The surface covered by the binder was a largely helical face of a hemerythrin domain-containing protein from Rubrivivax, with a stretch rich in charged side chains lying beside a more hydrophobic one. The binder was an 86-residue minibinder that laid two helices across it. Every structure and binding effect described here was computed, not measured.

Target sequence: MSADAAVSSVPTTARAARPTRPERVHVPAPEGFEALDRTHREVQAMLGRFSALLDHVDDNGPDEEARRMAAEIRAFFDGHARQHHADEERLVFPSLLNSGNADLVHHVKRLQQDHGWLEEDWLELAPQIEAIERGYNWYDLPMLRHALPVFAALYDEHIVLEETVVYPAAKGHQQALAAGVSARTGS

Starting binder: MRDRDRRRDRRRERRERRDEEERHEERRKQFLKFFKRHFQRMLSRIDEDFFSSRLYEDYQEFFIFFLEELLEFLDRGEEEARRDRR

Here is the predicted structure of the unmutated complex.
């Protein structure tokens, strides 16, 4: 009766197959906001690596190091960065859009627009980075050098608005919700 | 025999000219796409604080670059039109 020790044969579909209830309004726990903040640091670091990639390619062409840097940058902006935007739109923004606070709604709508613009910009840049990653020579370095500062600045201002206005408001909403729930049940 | 070589040279020159024109048109389309998109974004975000922001500085250099590309593009088009008008 130790067949359970052969864990590799236990199908993982049981975990993947269990649908949960439709999610309640999911306000991230404080640890969730720390994860969101951590991704912002990764975005900033990756934008720095993007700049370093362009300097490297300028000096050396799309050599082995450039290809590794390009692969890392592409994987990040294709995957983790896009997932981060989706997580904010699913988990952070909805409660603020329904807050009745016109200034907060305006800020959140601007952030949603930013996500569209950032993702649109990345779709334009990604084929260029892929060309570097594959060692091809048809990338447009002058265009990349002028596009990157604008792409980075949009991210920087986007992150500042999230961290100084929107995340604090979302945390405050979470605290108010928890206080209301406690008052109701504690009676 | 020598005429065959000249015809090969003229065909090669015509293909090269067509390829250049296609690259020129593709660059023009790319320029207009980038310019329109980022110009619209700049216009949508202009406020009192914009002109002291890092974003303005980066847009400024971006637009200077694209204006220089536009001028170079227009100069090439005028030279081609002048040659073709003969």
């Amino acid at each position: 009766m130790s067949a359970d020790a052969a864990v590799s044969s236990v199908p993982t579909t049981a975990r993947a197959a269990r649908p949960t209830r439709p999610e309640r309004v999911h306000v991230p726990a404080p640890e969730g906001f720390e994860a969101l903040d951590r991704t912002h640091r990764e975005v900033q670091a990756m934008l720095g690596r993007f700049s370093a990639l362009l300097d490297h390619v300028d000096d050396n062409g799309p050599d082995e190091e450039a290809r590794r840097m390009a692969a890392e940058i592409r994987a990040f902006f294709d995957g983790h960065a896009r997932q981060h935007h989706a997580d904010e739109e699913r988990l952070v923004f909805p409660s603020l859009l329904n807050s009745g606070n016109a200034d907060l709604v305006h800020h959140v709508k601007r952030l949603q627009q930013d996500h569209g613009w950032l993702e649109e910009d990345w779709l334009e840049l990604a084929p260029q980075i892929e060309a570097i990653e594959r060692g091809y020579n048809w990338y447009d370095l002058p265009m990349l050098r002028h596009a990157l500062p604008v792409f980075a600045a949009l991210y920087d201002e986007h992150i500042v608005l999230e961290e100084t206005v929107v995340y604090p408001a979302a945390k405050g909403h979470q605290q108010a919700l928890a206080a209301g729930v406690s008052a109701r049940t504690g009676s | 025999m020598r005429d065959r070589d000249r015809r090969r040279d003229r065909r090669r020159e015509r293909r090269e000219r067509r390829d250049e024109e296609e690259r020129h048109e593709e660059r023009r389309k790319q320029f207009l796409k980038f310019f329109k998109r980022h110009f619209q974004r700049m216009l949508s975000r202009i406020d009192e604080d914009f002109f002291s922001s890092r974003l303005y500085e980066d847009y400024q250099e971006f637009f200077i670059f694209f204006l220089e590309e536009l001028l170079e593009f227009l100069d090439r088009g005028e030279e081609e039109a002048r040659r073709d008008r003969r």

Residues numbered above 100 belong to the target, and all mutations were in the binder. Each design was built on the incumbent, the best design so far, and compared with it.

The first design carried Phe31Tyr, in the first helix, where the phenylalanine had no steady contact with the target. Computed binding went up, and this became the incumbent. Tyr31 hydrogen-bonded to the target's Asp140 and packed against both Asp140 and Met143. The added hydroxyl probably gave the ring a polar anchor beside a hydrophobic surface.

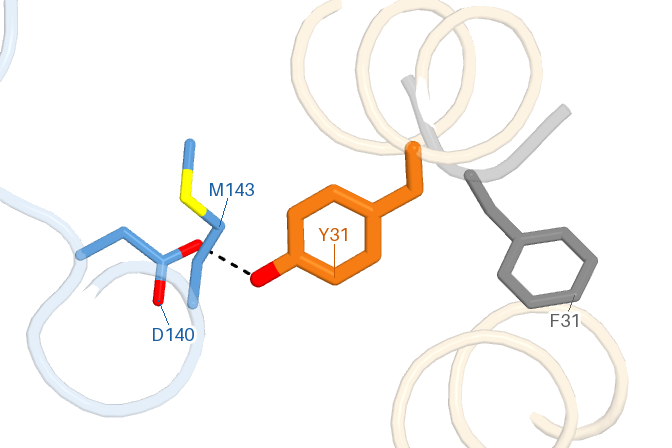
Phe31Tyr with the target's Asp140 and Met143, showing the old side chain in gray, the new one in orange and target residues in blue. These views use one predicted model apiece and draw its polar contacts as dashes; only those that persist from model to model count as bonds in the text.

Tyr59Lys and Glu61Asp came together in the second helix. Tyr59 had rested on the target's Val150, while Glu61 only grazed His146. Predicted binding was weaker, and the incumbent stayed. Lys59 formed a salt bridge with Glu157, Asp61 had no steady partner, and the binder shifted, losing Tyr31's hydrogen bond. The new charge pair may have been a poor exchange for aromatic packing, though the two mutations were not separated.

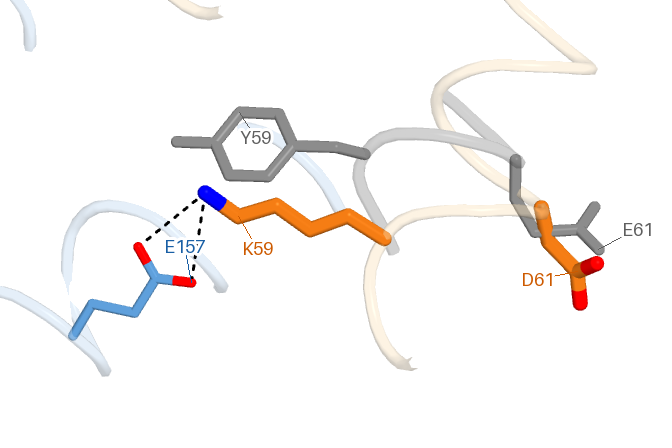
Tyr59Lys and Glu61Asp with the target's Glu157, the old binder overlaid on the new pose.

Phe62Thr replaced a second-helix ring that lay against the target's Ala147 and Val150. The mutation was predicted to be deleterious and was dropped. Thr62 still touched Val150 and hydrogen-bonded to the backbone of His146, but no longer reached Ala147. A small polar side chain presumably left this hydrophobic patch poorly covered.

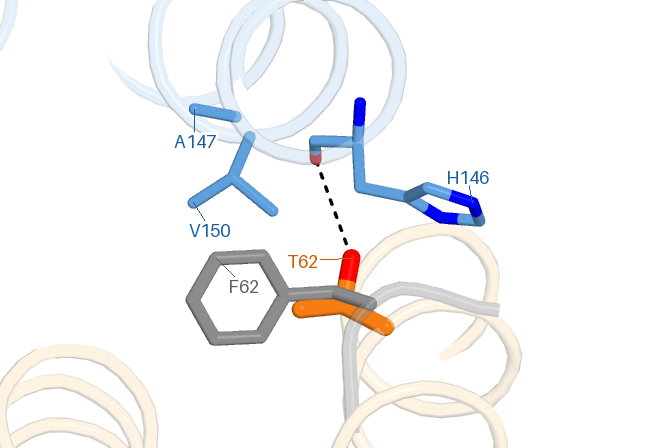
Phe62Thr with the target's His146, Ala147 and Val150.

Arg2Lys altered the start of the first helix, where the arginine had no lasting target contact. It was predicted to be neutral and was not kept. The lysine also found no partner, consistent with a position away from the interface.

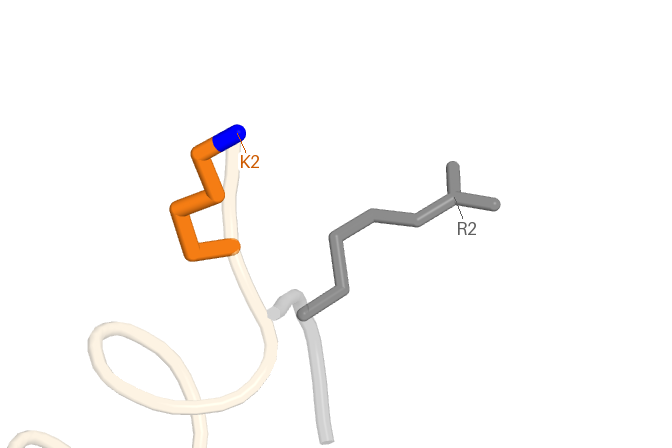
Arg2Lys, with no target residue near enough to draw.

The next design combined Arg41Ala with Phe66Glu. In the first helix, Arg41 had packed on the target's Trp117, hydrogen-bonded to its backbone and formed salt bridges with Glu120 and Asp121. In the second, Phe66 had leaned on Met143. Predicted affinity fell sharply, and both mutations were discarded. The binder could not be placed with confidence, so there were no new contacts to interpret. Removing a charged network and putting a carboxylate beside methionine could each have contributed.

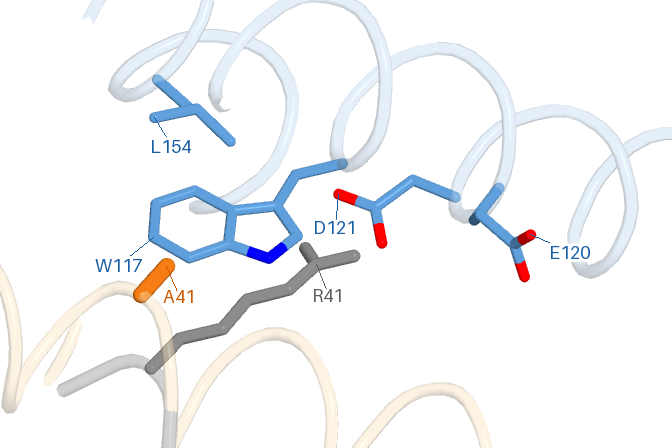
Arg41Ala with the target's Trp117, Glu120, Asp121 and Leu154.

Gln40Lys changed a first-helix residue that made no steady contact with the target. Computed binding hardly moved, leaving the incumbent in place. Lys40 did not engage the target either, so its charge apparently had little to act on.

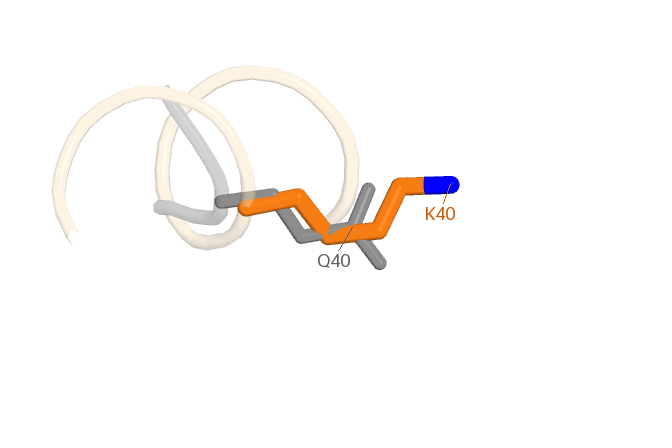
Gln40Lys, with no target residue within drawing range.

In the second helix, Asp58Leu replaced a carboxylate that sat against the target's Pro149. This was predicted to be advantageous, and the new incumbent carried both Tyr31 and Leu58. The leucine packed on the same proline, while the binder's Arg37 lost its salt bridge to Asp121. Leucine probably suited proline's nonpolar ring better than a charge did, and it also fits a helix more readily than aspartate.

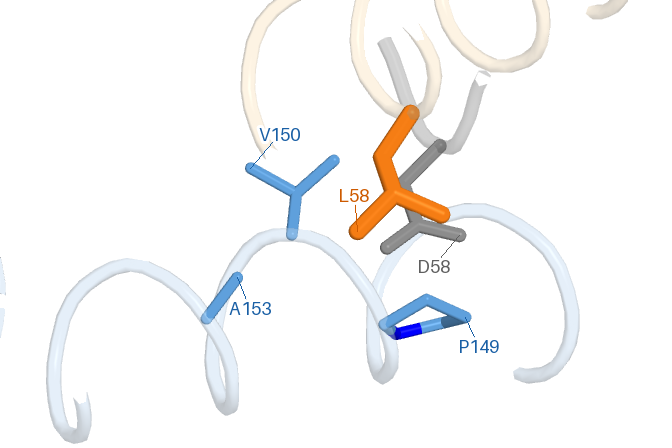
Asp58Leu with the target's Pro149, Val150 and Ala153.

Phe66Glu was then paired with Asp75Glu, both in the second helix. Phe66 had packed against the target's Met143, whereas Asp75 had no regular partner. Computed binding went down steeply, and the pair was rejected. Neither glutamate held a contact, and Tyr31 and Lys33 lost their packing on Asp140 and Glu124, although the binder's Arg54 gained a salt bridge to Asp156. Losing the ring at Met143 was the likelier cause, but it was not tested alone.

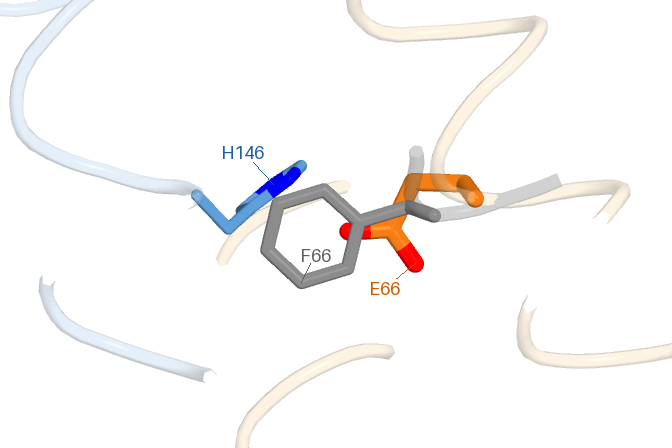
Phe66Glu with the target's His146, the old binder overlaid on the new pose.

Phe65Thr acted on the neighboring ring, which spanned the target's Pro142, Met143 and His146. It was predicted to be severely damaging, so Phe65 remained. Threonine reached only His146, and Tyr31 lost its hold on Asp140. The large ring seemed to cover this patch and also to steady the adjacent contacts of the first helix.

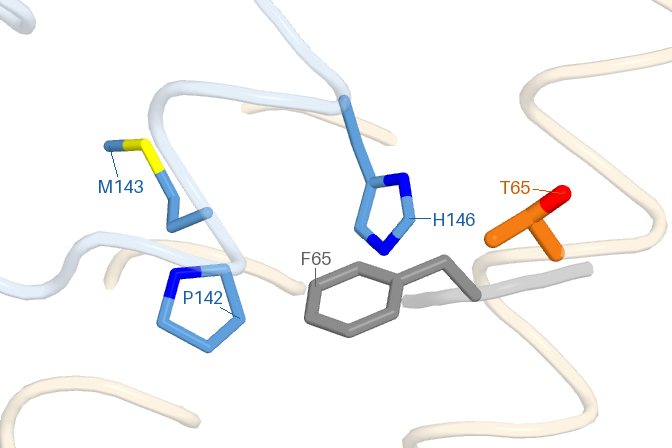
Phe65Thr with the target's Pro142, Met143 and His146.

Another design joined Arg41Ala to Phe51Ile. Arg41 had engaged the target's Trp117, Glu120 and Asp121, while Phe51, in the loop between the helices, had no steady contact. Predicted binding was far weaker, and the incumbent stood. Again no reliable binding arrangement emerged. Both designs with Ala41 had behaved this way, which pointed to the arginine as an anchor, although each carried a second mutation.

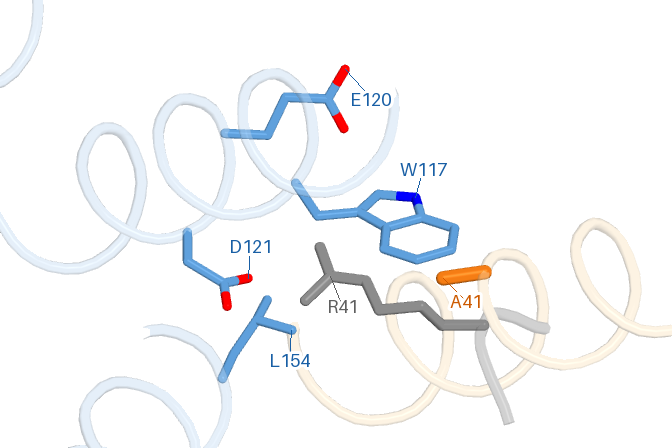
Arg41Ala alongside the target's Trp117, Glu120, Asp121 and Leu154.

Leu58Ile exchanged the leucine resting on the target's Pro149 for its isomer. Predicted affinity fell a long way, and leucine was retained. Ile58 touched both Pro149 and Val150, but the binder's Lys33 lost its packing and salt bridge with Glu124. The local contacts did not explain so large a drop. Isoleucine branches close to the backbone and may have sat awkwardly in this helix, suggesting that shape mattered as well as hydrophobicity.

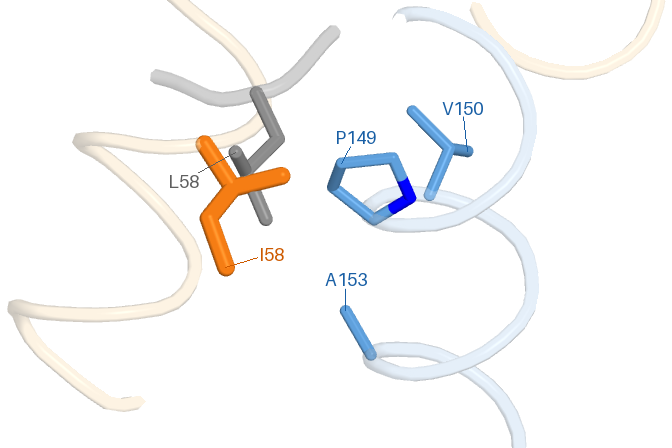
Leu58Ile with the target's Pro149, Val150 and Ala153.

Leu55Thr changed a residue early in the second helix that packed against the target's Val150 and Glu157. The mutation was predicted to be tolerated, without displacing the incumbent. Thr55 hydrogen-bonded to Glu157, and Arg37 regained its salt bridge with Asp121. At this border between nonpolar and charged surface, polar contacts may have made up for the lost packing.

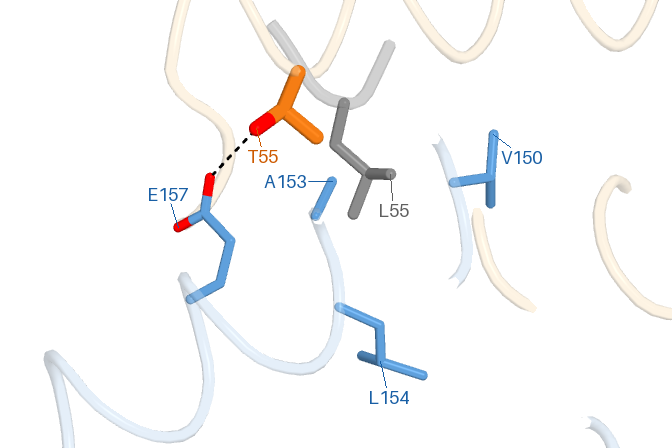
Leu55Thr with the target's Val150, Ala153, Leu154 and Glu157.

At the end of the first helix, Glu48Ile replaced a side chain that merely brushed the target's His106. It was predicted to be strongly deleterious and was set aside. Ile48 made no steady contact, and nothing else at the interface accounted for the drop. An exposed, branched hydrophobic residue might have disturbed the helix end, but that was conjecture.

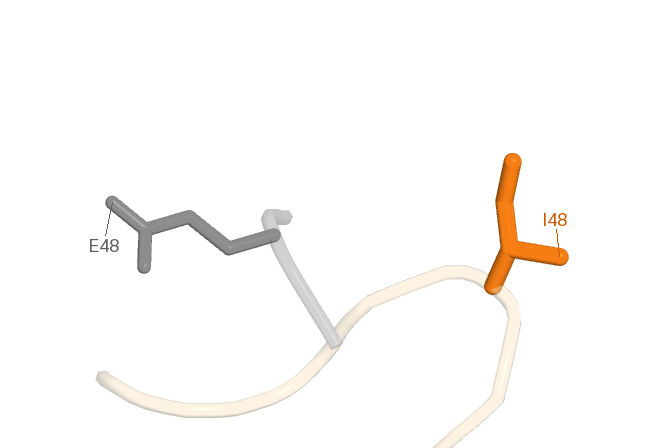
Glu48Ile, with the old binder overlaid on the new pose and no target residue near enough to draw.

Tyr31Trp enlarged the ring that hydrogen-bonded to the target's Asp140 and packed on Asp140 and Met143. Computed binding went down markedly, so tyrosine stayed. Trp31 added packing against Leu125, Gln128, Leu144 and Ala147, but the hydrogen bond to Asp140 disappeared, as did Lys33's packing on Glu124. Wider contact apparently could not replace a well-placed hydroxyl, and the extra bulk may have changed how the helix sat.

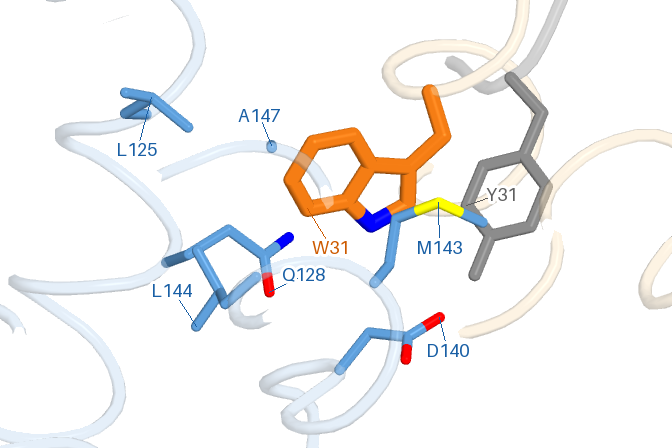
Tyr31Trp with the target's Leu125, Gln128, Asp140, Met143, Leu144 and Ala147.

Arg37Ser and Phe50Thr were introduced together. Arg37, in the first helix, had by then been forming a salt bridge with the target's Glu124, and Phe50, in the loop, had no steady contact. Predicted affinity rose, and both mutations joined Tyr31 and Leu58 in the incumbent. Ser37 made no lasting contact, but Thr50 packed on the target's Arg110 and hydrogen-bonded to it through the backbone. The binder's His38 also gained a hydrogen bond to Asp121. These contacts may have outweighed the lost salt bridge, though neither mutation could be credited alone.

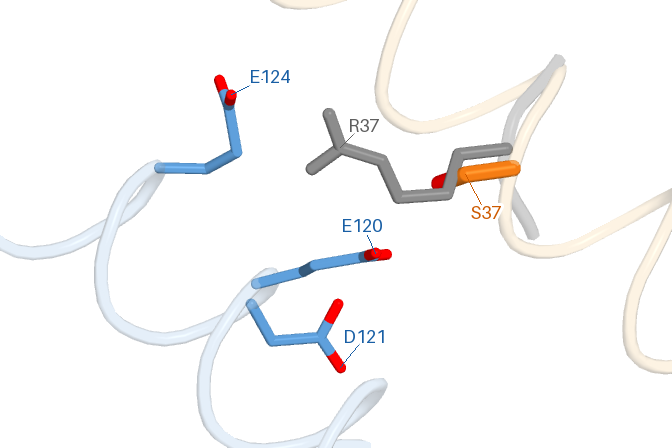
Arg37Ser with the target's Glu120, Asp121 and Glu124.

Gln30Lys and Tyr31Lys placed adjacent lysines in the first helix. Gln30 had hydrogen-bonded to the backbone of the target's Glu124, and Tyr31 had held Asp140 and Met143. The pair was predicted to be highly damaging and was not carried forward. Lys30 scarcely met Glu124, while Lys31 formed a salt bridge with Asp140 and still touched Met143. Phe66 lost Met143, and the binder's Glu69 came close to the like-charged Asp140. Flexible lysines seemed poor substitutes for the original hydrogen bonds and ring, with each one's share unknown.

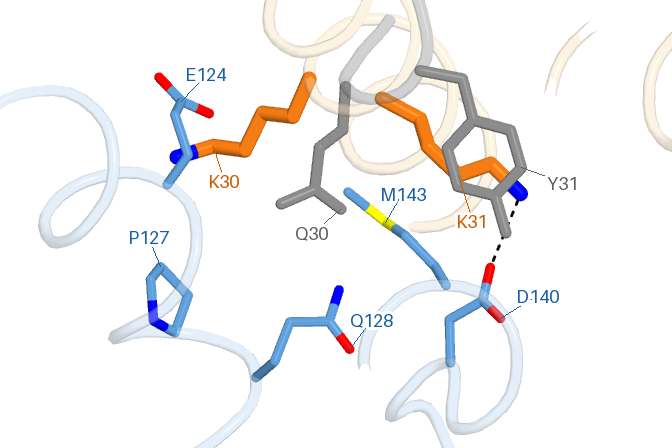
Tyr31Lys and Gln30Lys with the target's Glu124, Pro127, Gln128, Asp140 and Met143.

Tyr59Arg, made alone, replaced the second-helix ring lying on the target's Val150. Predicted binding was much weaker, and the incumbent was unchanged. Arg59 found no steady partner and the binder moved. Its Phe35 now met His146 and Val150, while Tyr31 lost its hydrogen bond and Leu58 left Pro149. Together with the earlier lysine design, this suggested that the tyrosine helped set the binder's position in a way that long, positive side chains could not.

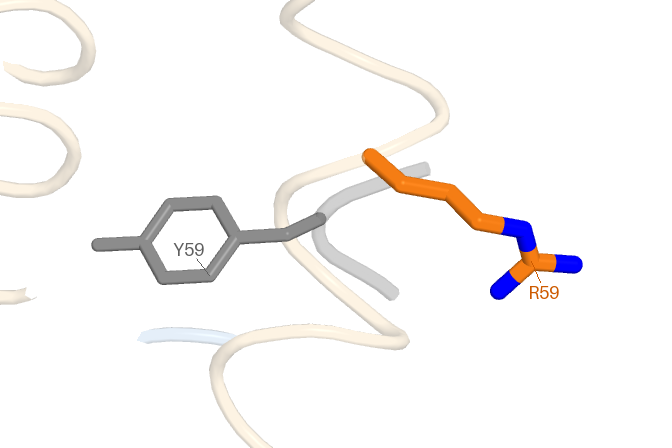
Tyr59Arg, with the old binder overlaid on the new pose and no target residue close enough to show.

Gln40Lys was tried again on the updated incumbent, where the glutamine still had no steady target contact. It was predicted to be neutral and was left out. Lys40 remained unengaged, and Leu55 lost its packing on Leu154 at no evident cost.

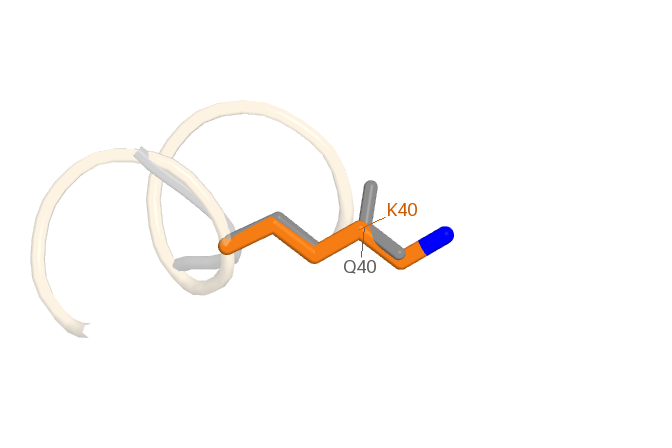
Gln40Lys, with no target residue near enough to show.

The best design overall therefore carried Phe31Tyr, Arg37Ser, Phe50Thr and Asp58Leu. Its predicted binding was far stronger than that of the starting binder, and its interface was modelled with confidence.

Final binder: MRDRDRRRDRRRERRERRDEEERHEERRKQYLKFFKSHFQRMLSRIDEDTFSSRLYELYQEFFIFFLEELLEFLDRGEEEARRDRR

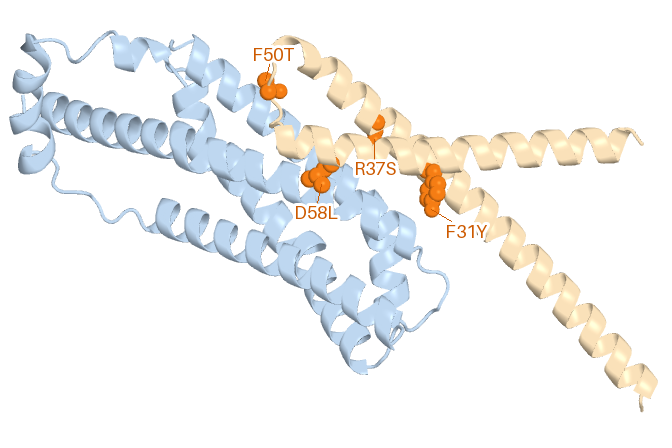
The whole final complex, with the target in pale blue, the binder in pale orange and side chains that differ from the start as orange spheres.

On the target's hydrophobic stretch, the predictions favored broad nonpolar cover from the binder's second helix: Leu58 on Pro149, Tyr59 on Val150, Phe62 on Ala147 and Val150, Phe65 across Pro142, Met143 and His146, and probably Phe66 on Met143. From the first helix, tyrosine was preferred at position 31, where it could pack on Met143 and hydrogen-bond to Asp140.

On the charged stretch, they favored keeping the binder's Arg41 against Trp117, Glu120 and Asp121. The best design also placed Lys33 at Glu124, His38 at Asp121 and Arg45 among Gln113, Asp114 and Trp117, though these were never mutated. Ser37 and loop residue Thr50, which met Arg110, were supported only as a pair. Position 55 accepted leucine or threonine, and positions 2 and 40 were indifferent to lysine.

The predictions argued against trading the interface rings for small polar or charged side chains, against tryptophan at position 31, and against isoleucine at 48 or 58. They favored side chains whose shape fitted this surface, and an extra salt bridge or wider contact did not by itself make a design better.